# Mutating an antibody Fv against a bacterial antitoxin-domain protein

The target is a bacterial antitoxin Xre/MbcA/ParS-like toxin-binding domain-containing protein.

Target sequence: MVSTAKKIDLFANIPQSDFLGFSKNGEIRSKKVIEFLELNKNDVSVATGVPVSSIRYDKDRISKELKERIQEIANICQLVAQFFKGDAHKTAQWFWLPNPACGEISPRDLIRFGRYKKLLKMVHRSLQGELP

Starting Fv, with heavy (HC) and light (LC) chains each numbered sequentially: VH: QVQLVQSGAEVKKPGSSVKVSCKASGGIEAIPRISWVRQAPGQGLEWMGGINSVYGIANYAQKFQGRVTITADESTSTAYMELSSLRSEDTAVYYCARPPDYDEDSDDFDNYGFHIWGQGTTVTVSS VL: QSALTQPASVSASPGQSITISCTGTSSDIEGNDDVSWYQQHPGKAPKLLIFDVSKRPSGVSHRFSGSKSGNTASLTISGLQAEDEADYYCASSITPTFQVFGTGTKVTVL

Co-folded model of the target and the binder:
């Protein structure tokens, strides 16, 4: 039980802690993630590897690949929101501000340039840095 | 049914500042995203900057960086654009505008077009 | 930064069709389905005619249609009427608040 149901799974939604409003009735709203980061379809295509012509966000047409990539990006956003104790304003500003750990570009730019998996690793290490 | 109502015309001297307001009224008054667009006499539309007021994130065109400040007050449903160090070439009509709110149950509507515009505010910069 | 390129003017007689081009870069047009068109009559605020390349807001006449091919978006006005005499601007939406506007096209109805 403990080893398989640890306190927090960094890749799962934190129960009832939808700080950024990405879910409704337990379902992720993919478009809300895109809106939070203010990504156009070209940005989403580069970030996820899904061709622009194949990008659709509605439940009936969204590809499995796109949905999974957006869920991974959403998890990053929620981890940062958790770090800021639910402050959506500070969370959003963190994504927009140039960051030395991102090579003096913003975390949002890492996502736009297809590097969100690198960003996830950085966020994960930063959250664990509370364990000296 | 949502309307954006802007403050009245202003006459300013070079080197001064102007602050234009844009109030949402007549319906759902949230101003989650407001942009400012200006138009000099006989010229085209020029994006100046915008704000995502939910998260307090403002962005500015490079041309105006350092001279423009865009803010929003959610409690009054009002956005503001302040332009400093005014020059004669800043004489223009200044518009606020916004995209529609997204319908959370309709992912077919992927629209960033400015559906709602204020009436415009004429700013004249002259000696 | 760089404005999208439109012809300065287009004219035609009532009942004819016209097409206004809007040319940008791959990041402005080709890879971006967030292209809009605005109509502006003298002394008035712009009015959204087309969004998402080809969609019309409620209340906009079916005489207005939009399309995209490569780095060029196009607005077509069919059945030209006197009230269509106005300035027309394309725009590419970079974010929900950031648009790059075209240079504008004056349409004259002869």
């Amino acid at each position: 039980m403990v080893s398989t149901a640890k306190k927090i799974d960094l890749f799962a939604n934190i129960p009832q802690s939808d700080f950024l409003g990405f879910s409704k009735n337990g379902e992720i709203r993919s478009k809300k993630v895109i809106e939070f980061l203010e990504l156009n379809k070209n940005d989403v295509s580069v970030a996820t590897g899904v061709p622009v012509s194949s990008i659709r966000y509605d439940k009936d047409r969204i590809s499995k690949e796109l949905k999974e990539r957006i869920q991974e990006i959403a998890n990053i956003c929620q981890l940062v929101a958790q770090f800021f104790k639910g402050d959506a304003h500070k969370t959003a500003q963190w994504f927009w501000l140039p960051n030395p750990a991102c090579g003096e570009i913003s975390p949002r730019d890492l996502i736009r340039f297809g590097r969100y998996k690198k960003l996830l690793k950085m966020v994960h290490r930063s959250l664990q840095g509370e364990l000296p | 049914q949502v309307q954006l109502v802007q403050s009245g015309a202003e006459v300013k001297k070079p080197g001064s500042s102007v602050k234009v307001s844009c109030k949402a009224s007549g319906g759902i008054e949230a101003i989650p995203r407001i942009s400012w667009v200006r138009q000099a006499p006989g010229q085209g539309l020029e994006w100046m900057g915008g704000i995502n007021s939910v998260y307090g994130i403002a962005n500015y065109a490079q041309k105006f960086q350092g001279r423009v400040t865009i803010t929003a007050d959610e409690s009054t449903s009002t956005a503001y654009m302040e332009l400093s160090s005014l020059r004669s070439e800043d004489t223009a009509v200044y518009y606020c505008a916004r995209p529609p709110d997204y319908d959370e149950d309709s992912d077919d509507f992927d629209n960033y077009g400015f559906h709602i515009w204020g009436q415009g505010t004429t700013v004249t910069v002259s000696s | 930064q760089s404005a999208l390129t439109q012809p300065a003017s287009v004219s035609a007689s009532p009942g004819q069709s016209i097409t206004i081009s809007c040319t940008g870069t791959s990041s402005d047009i080709e890879g971006n389905d967030d292209v809009s068109w605005y109509q502006q009559h003298p002394g008035k605020a712009p009015k959204l005619l087309i969004f998402d390349v080809s969609k019309r807001p409620s209340g906009v006449s079916h005489r207005f249609s939009g399309s995209k091919s490569g780095n060029t978006a196009s607005l077509t006005i069919s059945g030209l009427q006197a009230e269509d005499e106005a300035d027309y601007y394309c725009a590419s939406s970079i974010t929900p608040t950031f648009q790059v506007f075209g240079t504008g096209t004056k349409v004259t109805v002869l």

All structures and binding outcomes here are computed predictions, not measurements.

## Trial 1: HC p.Tyr55Phe and p.Gly56Leu

LOG variant=HC p.Tyr55Phe + p.Gly56Leu outcome: binder predicted far looser than the parent, the best design so far.

HC Tyr55 rests against target Phe36, Ala88 and Ala92, its backbone hydrogen bonding to target His89, while HC Gly56 grazes target His89 and Gln93. The mutant yields no reliable pose, and this trial cannot separate the mutations.

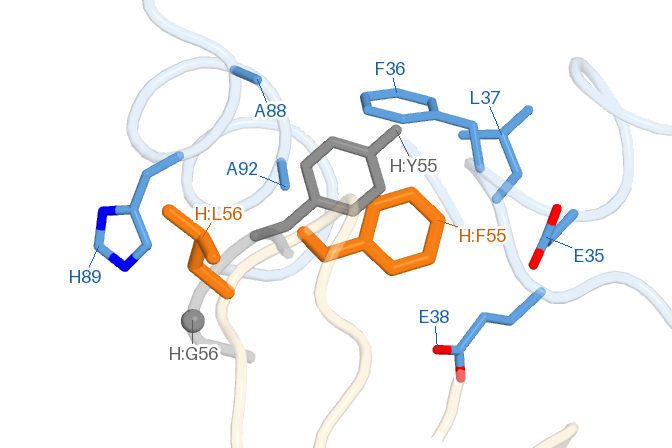
HC p.Tyr55Phe and p.Gly56Leu near target Phe36, His89 and Ala92, with old side chains gray, new ones orange and target residues blue. Only one of the repeated predictions is pictured each time, with dashes for its possible hydrogen bonds; only those that persist from model to model count as bonds in the text.

## Trial 2: HC p.Tyr55Phe

HC p.Tyr55Phe, placed alone in the parent, shifts predicted binding very unfavorably.

Removing only the hydroxyl is enough to leave the pose uncertain. That group appears important, although tyrosine's packing and backbone bond do not explain why.

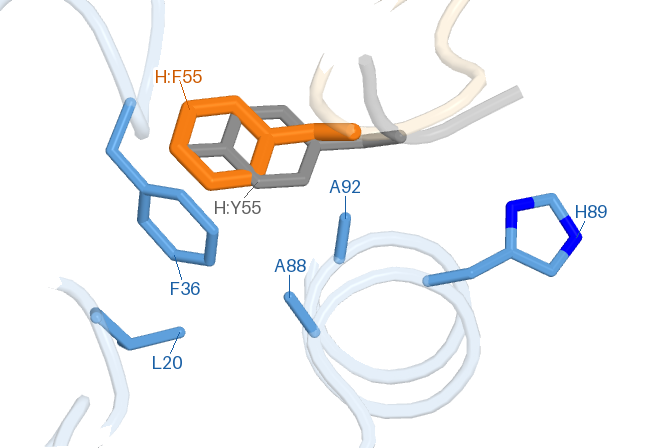
HC p.Tyr55Phe beside target Leu20, Phe36, Ala88, His89 and Ala92.

## Trial 3: HC p.Val54Thr and p.Phe109Val

With HC p.Val54Thr and p.Phe109Val in place, modelled binding is far stronger than for the parent.

HC Thr54 brushes target His89, where valine had no lasting contact. HC Phe109 only skimmed target Lys31, whereas the smaller valine packs against target Tyr57. The backbones of HC Asp103 and Ser106 gain hydrogen bonds to target Lys31, which loses its salt bridge to HC Asp110. CDR-H3 may sit better, but neither mutation can be credited alone. Both carry forward.

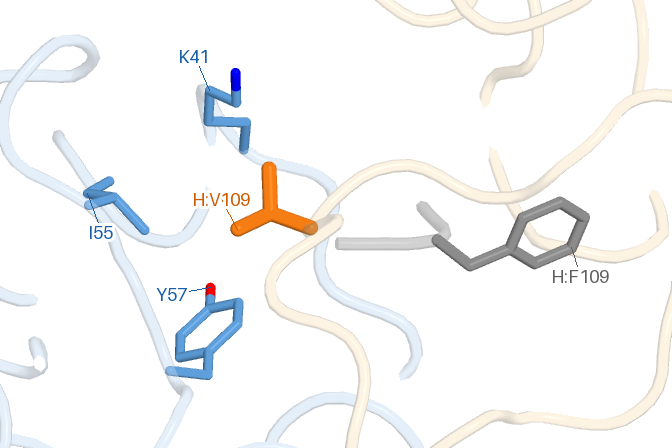
HC p.Phe109Val near target Lys41, Ile55 and Tyr57, with the old binder overlaid on the new pose.

## Trial 4: HC p.Arg33Lys

LOG variant=HC p.Arg33Lys outcome: binder predicted looser than the parent.

HC Arg33, in CDR-H1, forms salt bridges with target Glu35 and Glu38; lysine keeps only the former. The pose moves, and despite new CDR-H3 contacts, HC Asn52 also loses its bond to target Glu38. Arginine's broad guanidinium probably spans the acids in a way that lysine's amine cannot.

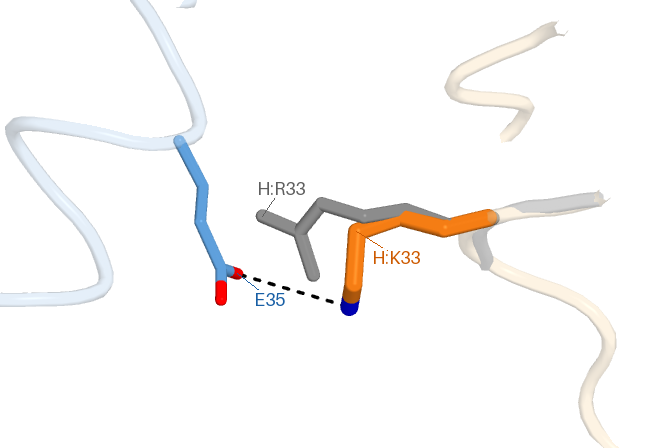
HC p.Arg33Lys beside target Glu35, with the old binder overlaid on the new pose.

## Trial 5: HC p.Glu29Ser

HC p.Glu29Ser, when placed in the parent, shifts computed binding unfavorably.

Neither side chain at this CDR-H1 position touches the target consistently, so the contacts leave the result unexplained.

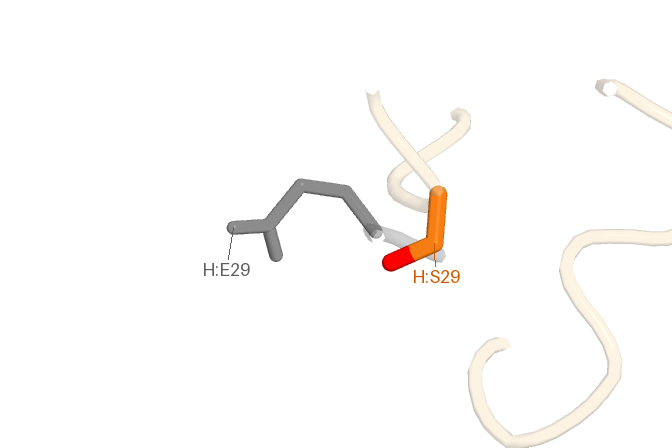
HC p.Glu29Ser, with no target residue near enough to draw.

## Trial 6: LC p.Gly31Asn

With LC p.Gly31Asn in place, predicted binding is stronger than for the parent.

Glycine at this CDR-L1 position hardly reaches target Asn42. Asparagine hydrogen bonds to it, both backbone to backbone and through its side chain, and nestles against target Asn42 and Val52. Amides pair well because each can donate and accept hydrogen bonds, which plausibly explains the gain. A like-charge approach between HC Asp107 and target Asp58 also disappears. The mutation carries forward.

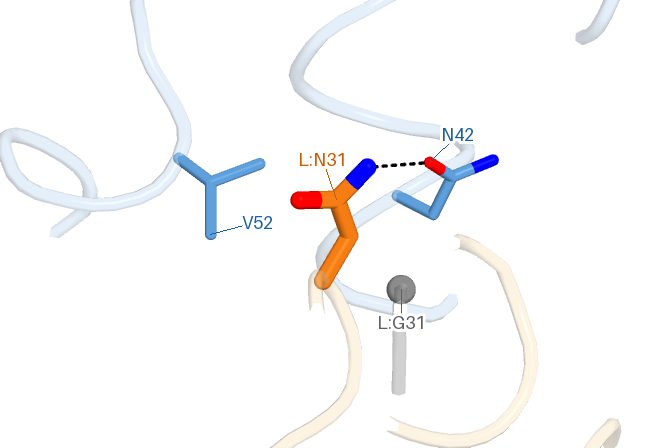
LC p.Gly31Asn beside target Asn42 and Val52.

## Trial 7: LC p.Thr95Gln and p.Pro96Tyr

LOG variant=LC p.Thr95Gln + p.Pro96Tyr outcome: binder expected to be much looser than the parent.

LC Gln95, like threonine, makes only glancing contacts. LC Tyr96 retains proline's packing against target Glu38 and adds Glu35. However, HC Tyr55 loses its backbone bonds to target His89 and Gln93, as does LC Asn31 to target Asn42. A bulkier CDR-L3 without proline's rigidity may unsettle the other loops.

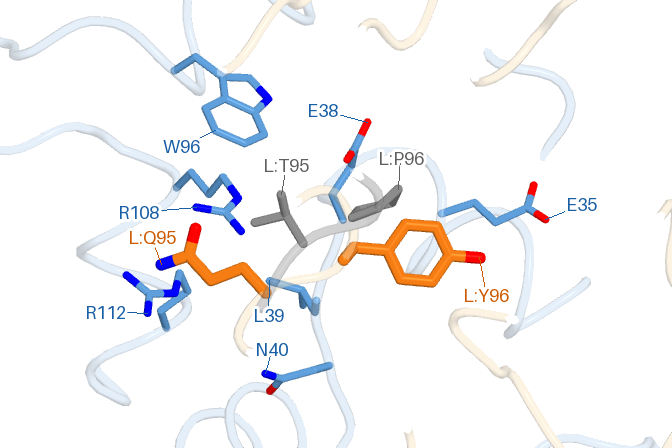
LC p.Thr95Gln and p.Pro96Tyr near target Glu35, Glu38, Asn40 and Arg108.

## Trial 8: HC p.Asn52Phe

HC p.Asn52Phe, when placed in the parent, shifts modelled binding unfavorably.

The CDR-H2 asparagine hydrogen bonds to target Glu38. Phenylalanine lies against target Glu35 and Glu38 but offers them no donor, probably a poor exchange. LC Asn31 also loses its hydrogen bonds to target Asn42.

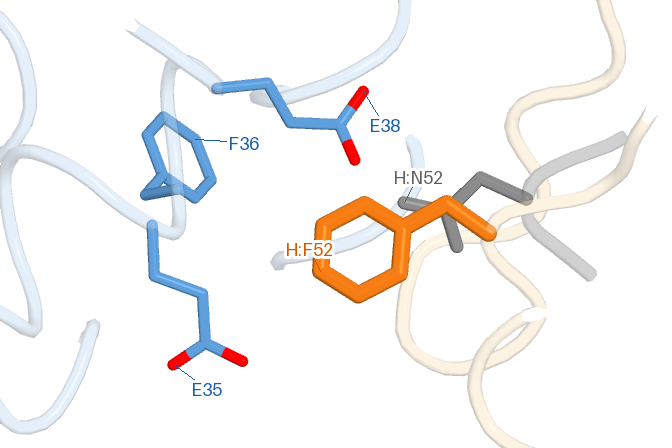
HC p.Asn52Phe beside target Glu35, Phe36 and Glu38.

## Trial 9: HC p.Ile57Val and LC p.Asn32Asp

With HC p.Ile57Val and LC p.Asn32Asp in place, predicted binding is far weaker than for the parent.

HC Ile57 covers Ala92, Gln93 and Trp96 on a target helix, and the shorter valine misses Gln93. LC Asp32 gives up asparagine's faint contact with target Asn40. The backbone bonds of HC Tyr55 and LC Asn31 also go. Reduced packing, the added charge or both could be responsible.

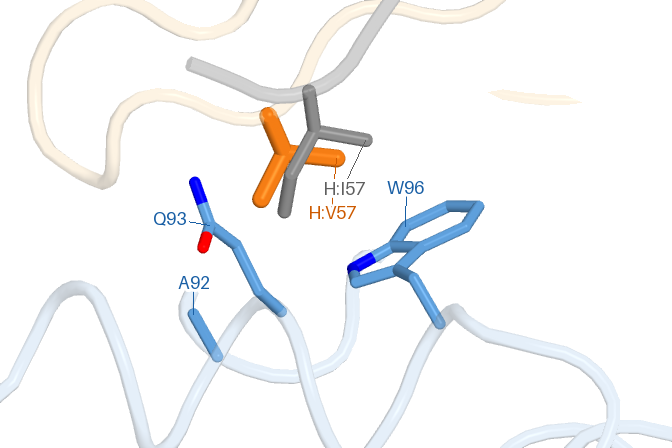
HC p.Ile57Val beside target Ala92, Gln93 and Trp96.

## Trial 10: HC p.Ser106Asp and LC p.Ile94Asp

LOG variant=HC p.Ser106Asp + LC p.Ile94Asp outcome: binder predicted far looser than the parent.

HC Asp106 loses serine's light touch on target Lys31, while LC Asp94 preserves the backbone bond to target Asn40. The binder repositions, parting HC Val109 from target Tyr57 and breaking the HC Asp108 backbone bond to target Lys31. More charge in an already acidic CDR-H3 may contribute, but neither mutation is tested alone.

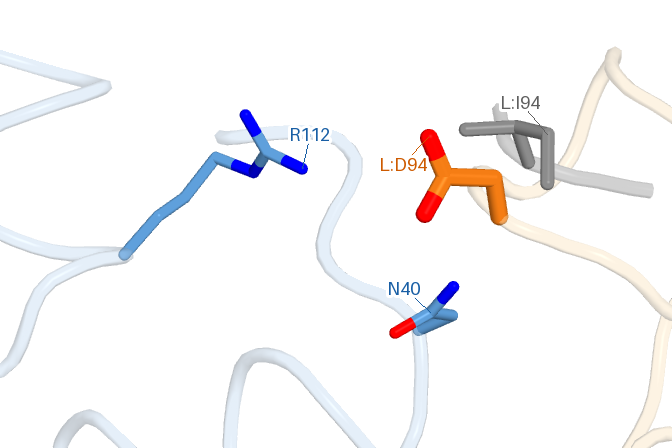
LC p.Ile94Asp near target Asn40 and Arg112.

## Trial 11: HC p.Glu104Asn and p.Asp107Asn

HC p.Glu104Asn and p.Asp107Asn, when placed in the parent, shift computed binding sharply for the worse.

HC Asn104 cannot keep glutamate's salt bridge to target Arg29. HC Asp107 packed against target Asp58, whereas asparagine only skims that loop. Losing the charge pair is a plausible cause, though HC Val109 also leaves target Tyr57.

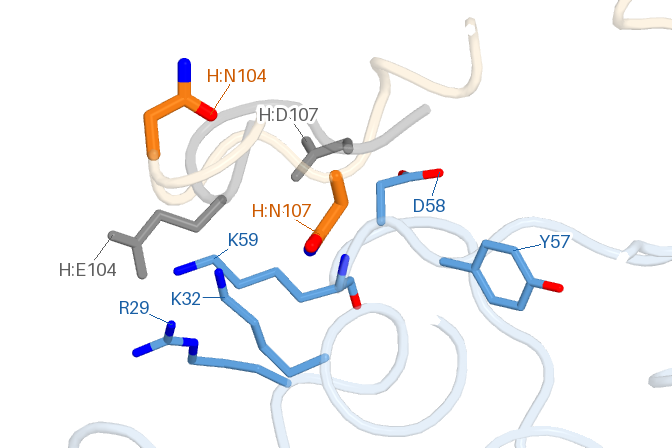
HC p.Glu104Asn and p.Asp107Asn near target Arg29, Tyr57, Asp58 and Lys59.

## Trial 12: HC p.Tyr55His

With HC p.Tyr55His in place, modelled binding is much weaker than for the parent.

Histidine still meets target Phe36 and Ala92 and hydrogen bonds to the Phe36 backbone, but no longer packs against target Ala88. The pose changes, and target Glu38 loses its bonds to HC Arg33 and Asn52. The smaller ring may satisfy its own contacts at its neighbors' expense.

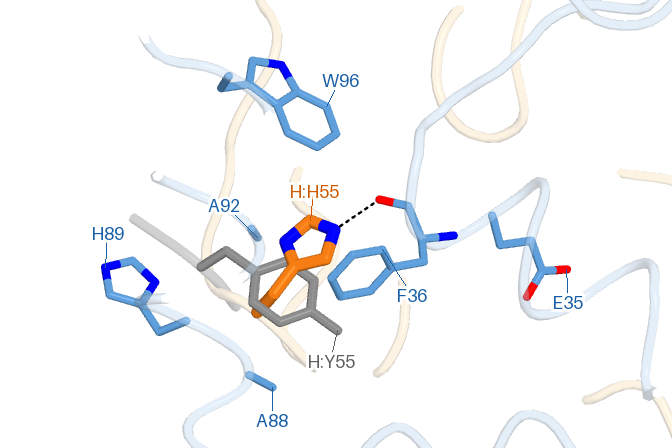
HC p.Tyr55His beside target Phe36, Ala88, His89 and Ala92.

## Trial 13: LC p.Ser27Asn

LOG variant=LC p.Ser27Asn outcome: binder predicted looser than the parent.

Serine grazes target Asn42, and asparagine hydrogen bonds to it. Yet LC Asn31 loses its backbone bond to that same residue, suggesting that the new interaction displaces a more useful one.

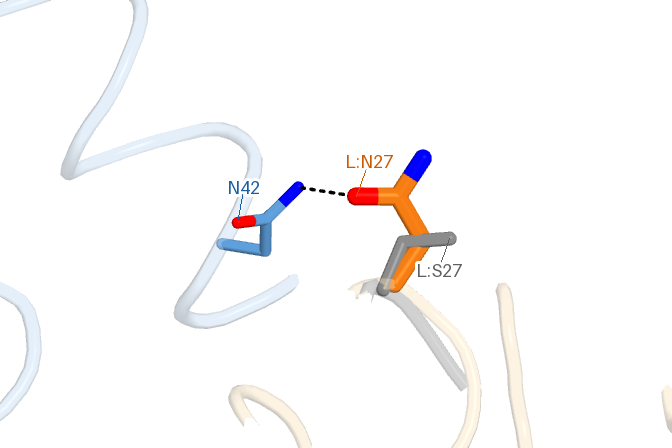
LC p.Ser27Asn beside target Asn42.

## Trial 14: HC p.Tyr55Arg

HC p.Tyr55Arg, when placed in the parent, shifts predicted binding very unfavorably.

No dependable pose emerges. A flexible cation presumably suits the nonpolar patch of target Phe36, Ala88 and Ala92 poorly. Since phenylalanine and histidine also fare badly, the site seems to need tyrosine's particular shape and polarity.

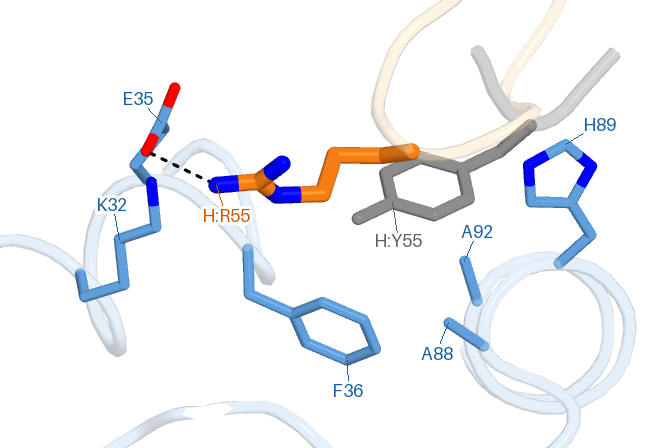
HC p.Tyr55Arg near target Glu35, Phe36, Ala88 and Ala92.

## Trial 15: HC p.Asn52Val

With HC p.Asn52Val in place, computed binding is far weaker than for the parent.

Valine touches target Glu38 but cannot replace asparagine's hydrogen bond. The binder shifts, losing backbone bonds from HC Gly56, HC Asp108 and LC Asn31. As with phenylalanine, the missing donor is a likely cause.

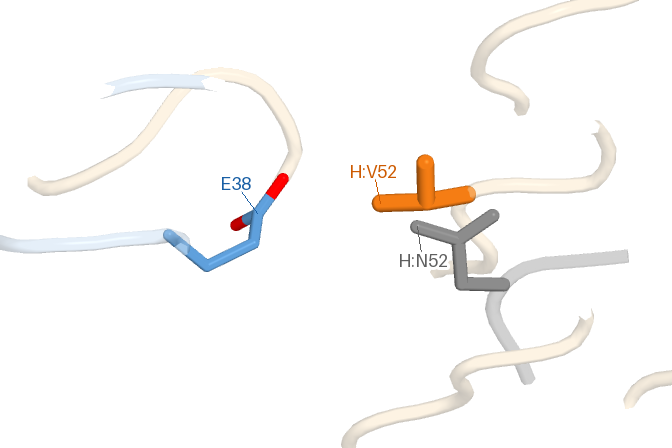
HC p.Asn52Val beside target Glu38.

## Trial 16: HC p.Glu104Trp

LOG variant=HC p.Glu104Trp outcome: binder expected to be far looser than the parent.

The salt bridge to target Arg29 gives way to a marginal contact. The pose moves, and HC Asp108 and Val109 lose their holds on target Lys31 and Tyr57, respectively. Consistent with trial 11, the negative charge appears to matter, though tryptophan's bulk may add to the cost.

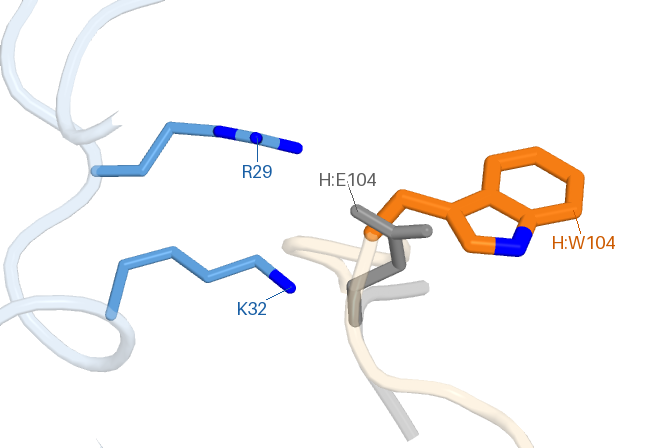
HC p.Glu104Trp near target Arg29 and Lys32.

## The best design

The best design combines HC p.Val54Thr, HC p.Phe109Val and LC p.Gly31Asn. Its interface is modelled with confidence, and it is predicted to bind far better than the starting Fv.

Final sequence: VH: QVQLVQSGAEVKKPGSSVKVSCKASGGIEAIPRISWVRQAPGQGLEWMGGINSTYGIANYAQKFQGRVTITADESTSTAYMELSSLRSEDTAVYYCARPPDYDEDSDDVDNYGFHIWGQGTTVTVSS VL: QSALTQPASVSASPGQSITISCTGTSSDIENNDDVSWYQQHPGKAPKLLIFDVSKRPSGVSHRFSGSKSGNTASLTISGLQAEDEADYYCASSITPTFQVFGTGTKVTVL

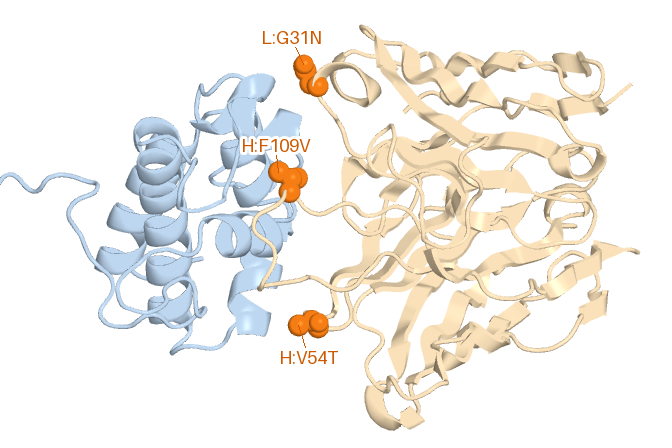
The whole final complex, with the target pale blue, the binder pale orange and side chains that differ from the start as orange spheres.

## What this target wants

At target Glu35 and Glu38, the predictions favor arginine at HC 33 to bridge the acids and a hydrogen-bonding asparagine at HC 52. The helical surface around target Phe36, Ala92 and Trp96 prefers tyrosine at HC 55, with HC Gly56 bonding through its backbone and HC Ile57 packing alongside.

In CDR-H3, the favored design offers an acid at HC 104 for target Arg29, backbone hydrogen bonds for target Lys31, and a compact valine at HC 109 for target Tyr57, the last tested only together with HC Thr54. On the light chain, an amide at LC 31 suits target Asn42, and LC Asp33 pairs with target Lys41.

The predictions argue against replacing HC Tyr55, even conservatively, making HC 52 nonpolar, swapping HC Arg33 for lysine or removing the charge at HC 104. They also disfavor new contacts that come at the cost of the backbone bond between LC Asn31 and target Asn42.